Side-chain edits in a minibinder against an outer membrane protein

An arginine stands out on the largely helical binding site of the target, an outer membrane protein: it pairs with aspartates of the starting binder and also lies against a binder leucine. The binder has 65 residues and meets the target through two helices and their adjoining loops. All structures and effects on binding here are computed estimates, with no experimental test behind them.

Target sequence: MKKLILLSFAALAFVSCNKEATSVEKMKTAYVDTGKLLEENKEAKDIEDKYKVKSEEMGRELRGEASQFQNEAQAFQQNAQLKGPAWAQAKGAELQKREQELGMKQQAMLQSLQQASGKEMDSLVKRIKNHIKEYGKKNGYDYIYGTGDAATVLYAKEAYDITAIMTKEINDQYKGPAKPEETEKK

Starting binder: MSLPELAELLDKKANESLSAVMHSPLNDKKRDEAGDALIKNREKAIVVILKVQFRRRKYGEKDLQ

Modelled complex:
């Protein structure tokens, strides 16, 4: 009875040790450096270039309107003495209103560009995430982690890094921007 | 300086450049210089704004509102 009880306790301890050795199931995982992926993404580059061009076009329009305002402001300085106080008050108020409107126009143009570029960026990020999701399903991954400035993944083996594969696949599927001549034709 | 702070600074410089064109003296050279600065400062501002938007989207989409 005493030796049998001692054997029973030893057997339970031995089983506990064996359980630890076999408790972890191997998972298939990978990671993607999302910062590097976006930095090397051709569509992201084309979006940036597109909005730089749009900003330059809007800037040229603003430059023309601002130069016209300056011409009228100089004419006002010369004509105010000749045309009298009633004209000067009315013209000065008009010019002051146009100055405010030009400032608001520049702000509205920047906000419009931010909203439009943000929409394209959201669509791109969604399509990238869907590509990685489908890749994970097809290749039997249990998890694919995003890495980046969030610092949630402090270390991973290079063998688990699929950033280059994702970058290449996503870029290879991208057909480029619409041709400029098609865009110009409307 | 953070990217959002840099974007705000460059937006301010673009507004100052617009004002400089509107209030340039009759000297055509100074008006041209102010106009060139308006274009350059607007381009710098939009480039930085786009980089901020990229950074926020690639890191800010961790879920949880």
């Amino acid at each position: 009875m005493k030796k049998l009880i001692l054997l029973s306790f030893a057997a339970l301890a031995f089983v506990s040790c064996n359980k630890e050795a076999t408790s972890v199931e191997k998972m298939k995982t990978a990671y993607v450096d999302t910062g590097k992926l976006l930095e090397e993404n051709k569509e992201a580059k084309d979006i940036e270039d597109k909005y730089k061009v749009k900003s330059e076009e809007m800037g040229r329009e603003l430059r023309g309107e601002a130069s016209q305002f300056q011409n009228e402001a100089q004419a006002f300085q010369q004509n105010a003495q000749l045309k009298g106080p009633a004209w000067a008050q009315a013209k000065g108020a008009e010019l002051q209103k146009r100055e405010q409107e030009l400032g608001m126009k520049q702000q509205a143009m920047l906000q419009s560009l931010q909203q439009a570029s943000g929409k394209e960026m959201d669509s791109l990020v969604k399509r990238i995430k869907n590509h990685i999701k489908e890749y994970g399903k097809k290749n039997g991954y249990d998890y694919i982690y995003g890495t980046g400035d969030a610092a949630t993944v402090l270390y991973a083996k290079e063998a688990y890094d699929i950033t280059a594969i994702m970058t290449k696949e996503i870029n290879d599927q991208y057909k480029g921007p619409a041709k400029p001549e098609e865009t110009e034709k409307k | 300086m953070s990217l959002p702070e840099l974007a705000e600074l460059l937006d301010k410089k673009a507004n100052e450049s617009l004002s400089a064109v509107m209030h340039s003296p009759l000297n055509d050279k100074k008006r041209d210089e102010a106009g060139d600065a308006l274009i350059k400062n607007r381009e710098k501002a939009i480039v930085v704004i786009l980089k901020v938007q990229f950074r926020r989207r690639k890191y800010g989409e961790k879920d949880l509102q």

Each mutant is made from and compared with the baseline, the best design up to that point. Every edit is in the binder.

1. Q: What does Ala14Met do in the first helix? A: It is expected to reduce affinity, so alanine stays. Ala14 hydrogen-bonds through its backbone to target Gln106. The mutant cannot be placed reliably on the target, so crowding by the longer methionine is only a possible explanation.

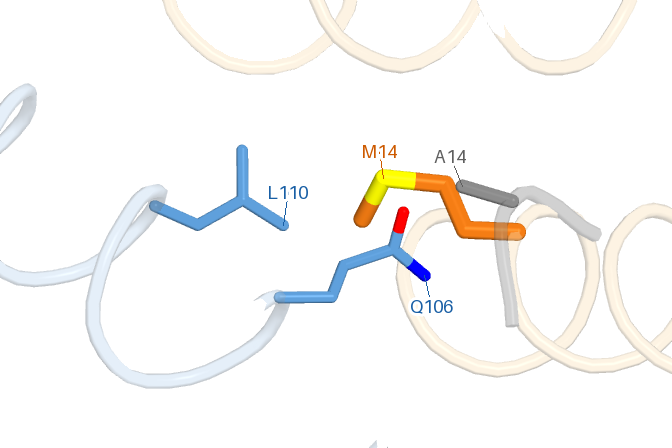
Ala14Met overlaid on the baseline pose near target Gln106 and Leu110, with the old side chain gray, the new one orange and target residues blue. Each close-up shows one of several predicted models, with close polar atoms joined by dashes; some don't hold up in repeat predictions, and the text doesn't count them.

2. Q: How does Glu61Arg fare in the binder's tail? A: Predicted affinity is about the same, and the baseline stands. Glu61 only grazes target Lys129, and arginine finds no lasting partner, which suggests that charge matters little here. Binder Arg31 also loses its hydrogen bond to target Gln70.

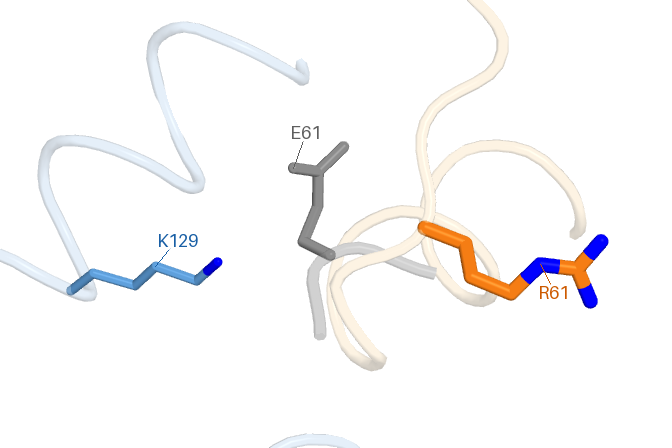
Glu61Arg beside target Lys129.

3. Q: What follows from Gln53Glu in the second helix? A: Little change in affinity is expected, and glutamine stays. Gln53 hydrogen-bonds to the target's Ser117 and Gln114 backbone. Glutamate instead bonds to target Gln114 and rests against Met121, while binder Asp11 reaches target Leu110, apparently an even trade.

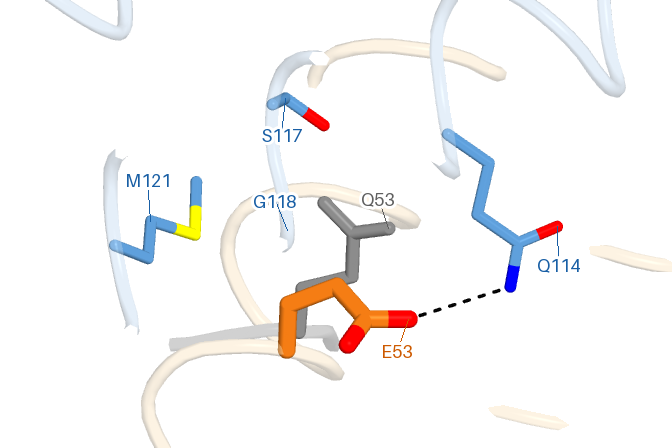
Gln53Glu with target Gln114, Ser117, Gly118 and Met121.

4. Q: What about Leu50Val, one turn earlier? A: Modelled affinity holds roughly level, so leucine remains. Both side chains lie against target Glu48. Elsewhere, binder Arg42 gains a backbone hydrogen bond to target Ser55 and binder Val47 meets Glu48, but binder Glu43 approaches the like-charged target Glu56.

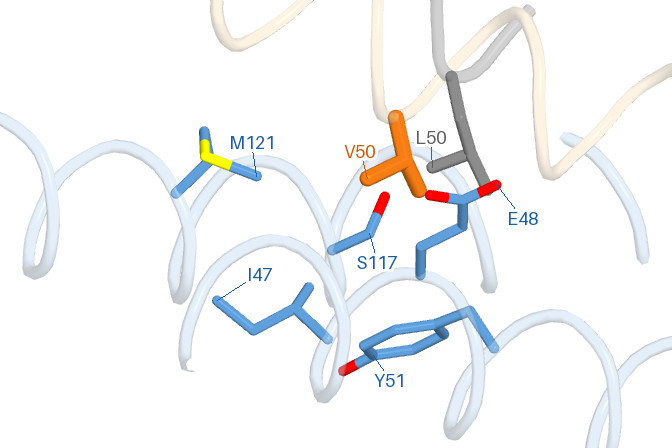
Leu50Val among target Ile47, Glu48, Tyr51, Ser117 and Met121.

5. Q: How does the first helix take Val21Glu? A: Reduced affinity is expected, and the edit is dropped. Val21 sits against target Ala66, whereas the mutant has no dependable bound arrangement. A charged group probably suits this small nonpolar patch poorly.

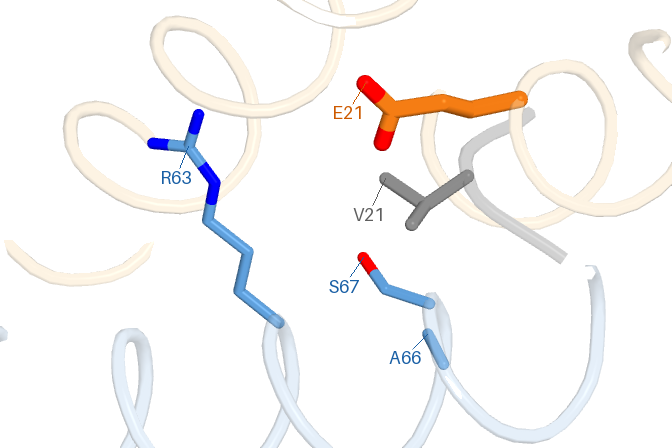
Val21Glu overlaid on the baseline pose near target Arg63, Ala66 and Ser67.

6. Q: What does Arg42Leu do midway along the second helix? A: It is expected to enhance affinity and enters the baseline. Arginine touches target Gly59 and Leu62 and hydrogen-bonds to Gln106, while leucine settles against target Met58. Binder Ile39, Leu50 and Phe54 gain packing, although binder Ala14, Arg31 and Asp32 lose hydrogen bonds. A compact hydrophobic side chain may seat the helix better and avoid the cost of partly burying a charge.

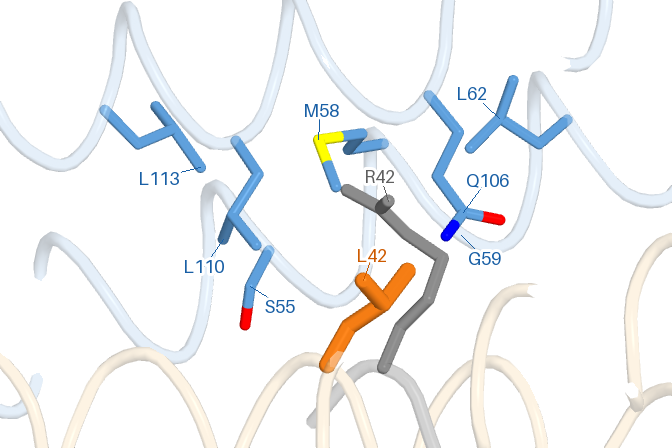
Arg42Leu with target Met58, Gly59, Leu62 and Gln106.

7. Q: What comes of Gly35Glu, earlier in that helix? A: Affinity is expected to fall, so glycine stays. Glycine just brushes target Arg63. Glutamate leans on that arginine and hydrogen-bonds to target Ser67, but binder Asp36 loses its salt bridge to Arg63. The added side chain seems to disturb more than it supplies.

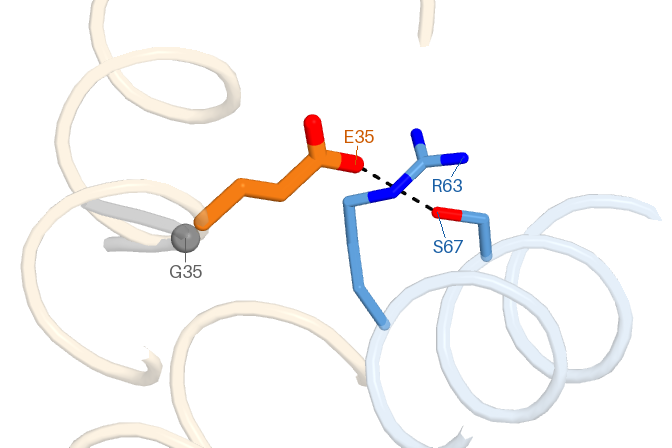
Gly35Glu beside target Arg63 and Ser67.

8. Q: How do Arg31Thr and Leu50Tyr fare together? A: The pair is expected to reduce affinity, and neither is kept. Threonine gives up arginine's hydrogen bonding and packing with target Ser67. Leu50 touches target Glu48, Ser117 and Met121; tyrosine exchanges Ser117 for Ile47 and bonds to the target's Ala44 backbone, while binder Phe54 loses target Val125. Either edit could be responsible.

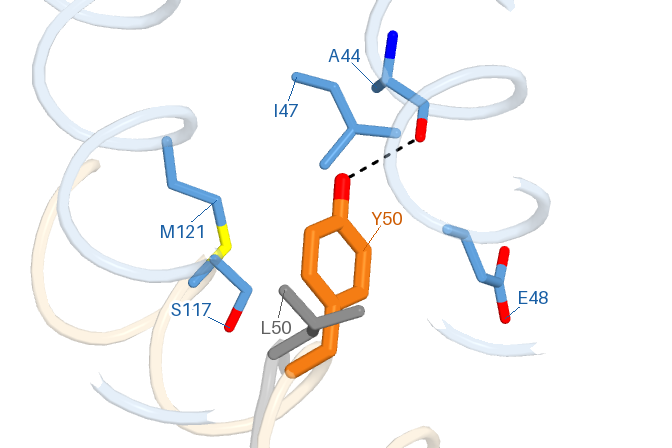
Leu50Tyr among target Ala44, Ile47, Glu48, Ser117 and Met121.

9. Q: What happens with Phe54Ile and Arg55Pro at the second helix's end? A: Predicted affinity drops, leaving the baseline as it is. Isoleucine keeps phenylalanine's contacts with target Leu38 and Met121 but misses Val125. Proline forfeits arginine's salt bridge to target Asp149 and may distort the helix. Binder Gln53 also loses its bond to target Ser117, and the edits' effects cannot be separated.

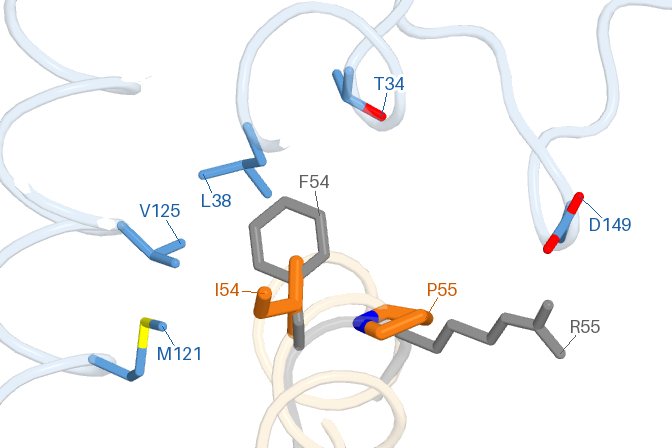
Phe54Ile and Arg55Pro with target Leu38, Met121, Val125 and Asp149.

10. Q: What is the effect of Ile46Trp in the second helix? A: It is expected to reduce affinity sharply and is discarded. Ile46 nestles among target Tyr51, Ser55 and Leu113. With tryptophan the binder's placement becomes uncertain, plausibly because the large ring does not fit.

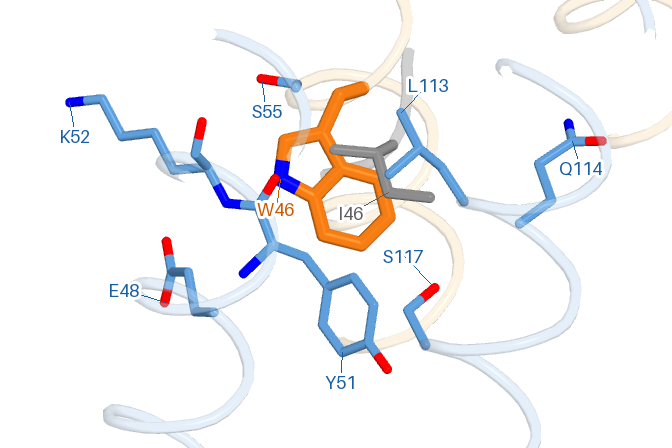
Ile46Trp with target Tyr51, Lys52, Ser55 and Leu113.

11. Q: How does Gly35Trp compare with the baseline? A: A large reduction in affinity is expected, so glycine stays. Its light touch on target Arg63 gives way to a complex too uncertain to interpret. Taken with Gly35Glu, this suggests little room for a sizeable side chain here.

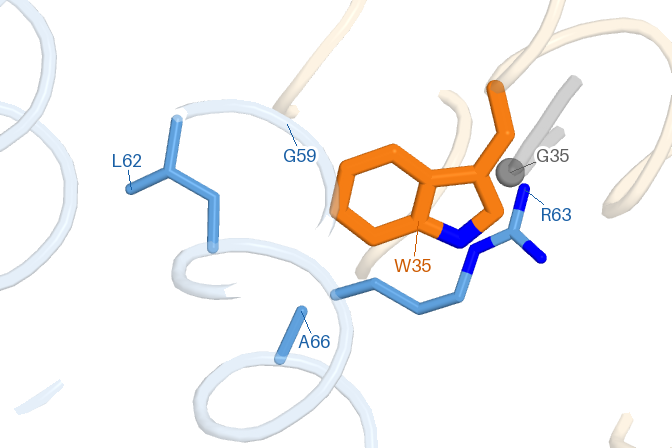
Gly35Trp near target Gly59, Leu62, Arg63 and Ala66.

12. Q: What does Arg31Val do near the start of the second helix? A: This mutant is expected to have reduced affinity and is set aside. Arginine's hydrogen bonding with target Ser67 is replaced by simple contact with target Gln70. Amid other shifts in packing, binder Arg55 loses its salt bridge to target Asp149, so the cost may not be purely local.

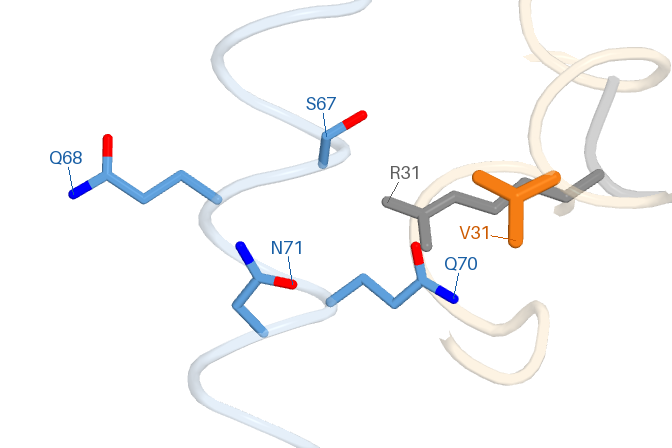
Arg31Val with target Ser67, Gln68, Gln70 and Asn71.

13. Q: What about Leu18Lys with Gln53Lys, one in each helix? A: Together they are expected to reduce affinity greatly, and both are dropped. Leu18 lies against target Leu62, Leu102 and Gln106, and Gln53 bonds to target Gln114 and Ser117. The mutant yields no trustworthy complex. Burying lysine among leucines is a plausible cost, but neither edit is examined alone.

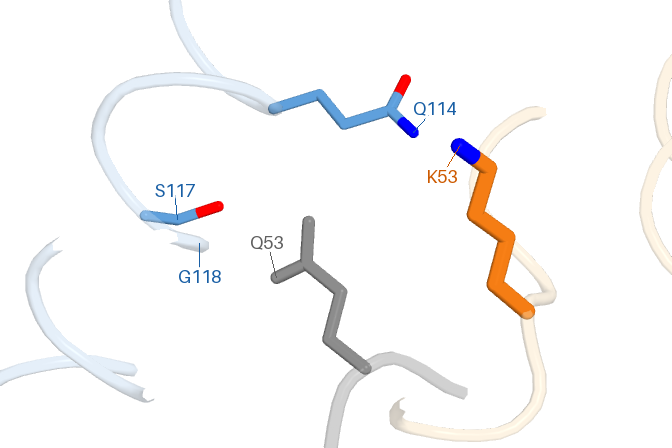
Gln53Lys overlaid on the baseline pose near target Gln114, Ser117 and Gly118.

14. Q: What follows from Phe54Tyr? A: It is expected to enhance affinity greatly and joins the baseline. The ring keeps its contacts with target Leu38, Met121 and Val125, and now also touches target Thr34 and hydrogen-bonds to its backbone. The added hydroxyl probably anchors a ring that already fits. Among changes elsewhere, binder Arg31 loses its hold on target Ser67 in this model.

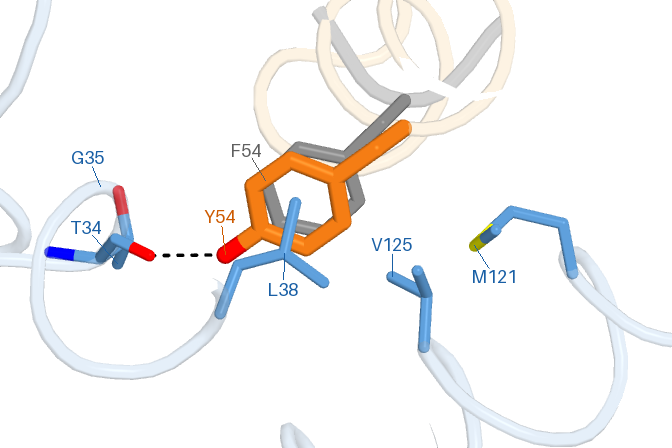
Phe54Tyr among target Thr34, Gly35, Leu38, Met121 and Val125.

15. Q: How does Lys58Met fare in the tail? A: Expected affinity hardly moves, and lysine stays. Lysine hydrogen-bonds to target Thr34 and pairs with Asp149. Methionine instead lies against target Thr34, Val125 and Lys129, bonding to the last through its backbone, while binder Tyr59 gains hydrogen bonds. Gains and losses appear to cancel.

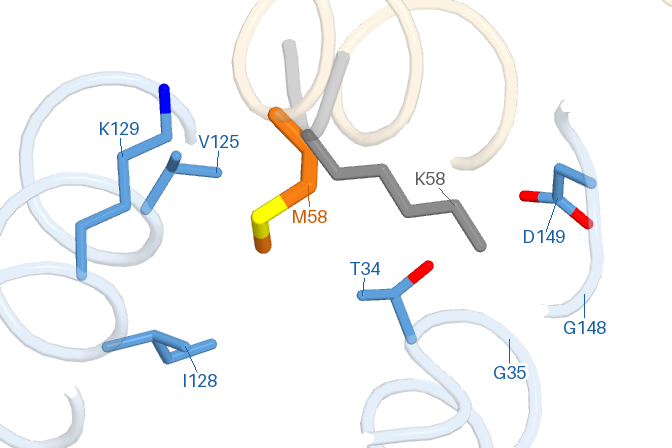
Lys58Met with target Thr34, Val125, Lys129 and Asp149.

16. Q: What do Asp11Ile and Glu43Val, one in each helix, do together? A: Enhanced affinity is expected, and both are carried forward. Isoleucine touches target Leu110, as aspartate does. Valine keeps glutamate's contact with target Lys52 and adds Ser55 and Glu56. A nonpolar partner for Leu110 and less negative charge near Glu56 could each help, so neither edit takes sole credit.

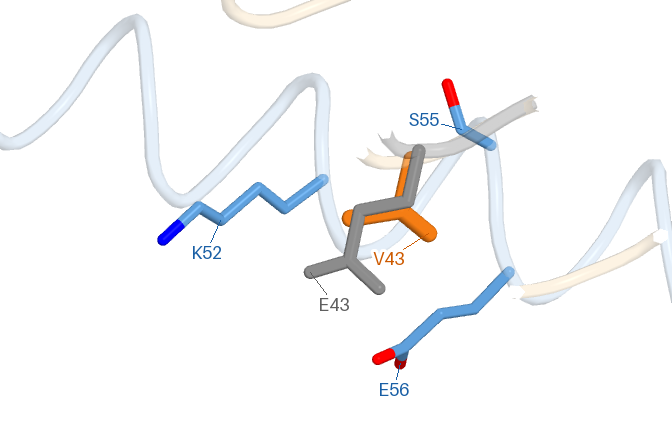
Glu43Val beside target Lys52, Ser55 and Glu56.

17. Q: What does Leu26Gly do in the loop between the helices? A: Predicted affinity is essentially unchanged, and leucine is retained. Leucine only skims target Gln70, Asn71 and Gln74, and glycine still skims the glutamines, so this side chain seems to contribute little.

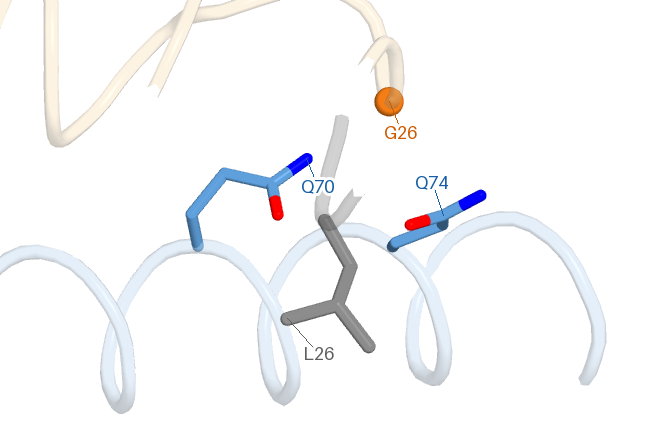
Leu26Gly near target Gln70 and Gln74, with the old binder overlaid on the new pose.

The best design overall is mutant 16, which carries Asp11Ile, Arg42Leu, Glu43Val and Phe54Tyr. Its predicted affinity is far above that of the starting binder, and its interface is modelled with confidence.

Final binder: MSLPELAELLIKKANESLSAVMHSPLNDKKRDEAGDALIKNLVKAIVVILKVQYRRRKYGEKDLQ

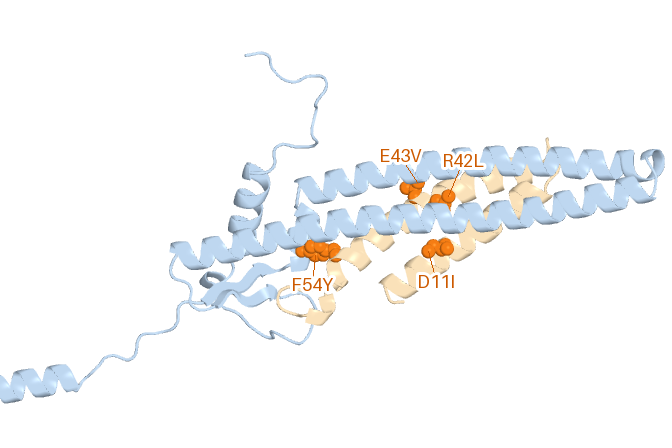
The whole final complex, with the target pale blue, the binder pale orange and side chains that differ from the start as orange spheres.

Against this target, the predictions favor a hydrophobic face of moderately sized side chains. On the binder's first helix, Ile11, Leu18, Val21 and Met22 cover target Leu110, Leu62, Leu102, Ala66 and Phe69. On the second, Leu42, Val43 and Ile46 follow the target helix from Tyr51 to Met58, with leucine or valine acceptable at binder position 50. Position 54 does best with tyrosine, which combines aromatic packing with a hydrogen bond to the target's Thr34 backbone.

The favored design also keeps polar partners around that face: binder Arg31 for target Ser67, binder Asp36 for target Arg63, binder Gln53 for target Gln114 and binder Arg55 for target Asp149. Glutamate serves about as well at binder position 53, and loop positions 26, 58 and 61 tolerate the edits tried. The predictions argue against large replacements for binder Gly35, a bulky ring at 46, a short branched side chain at 31, and charge at 21, 42 and possibly 18.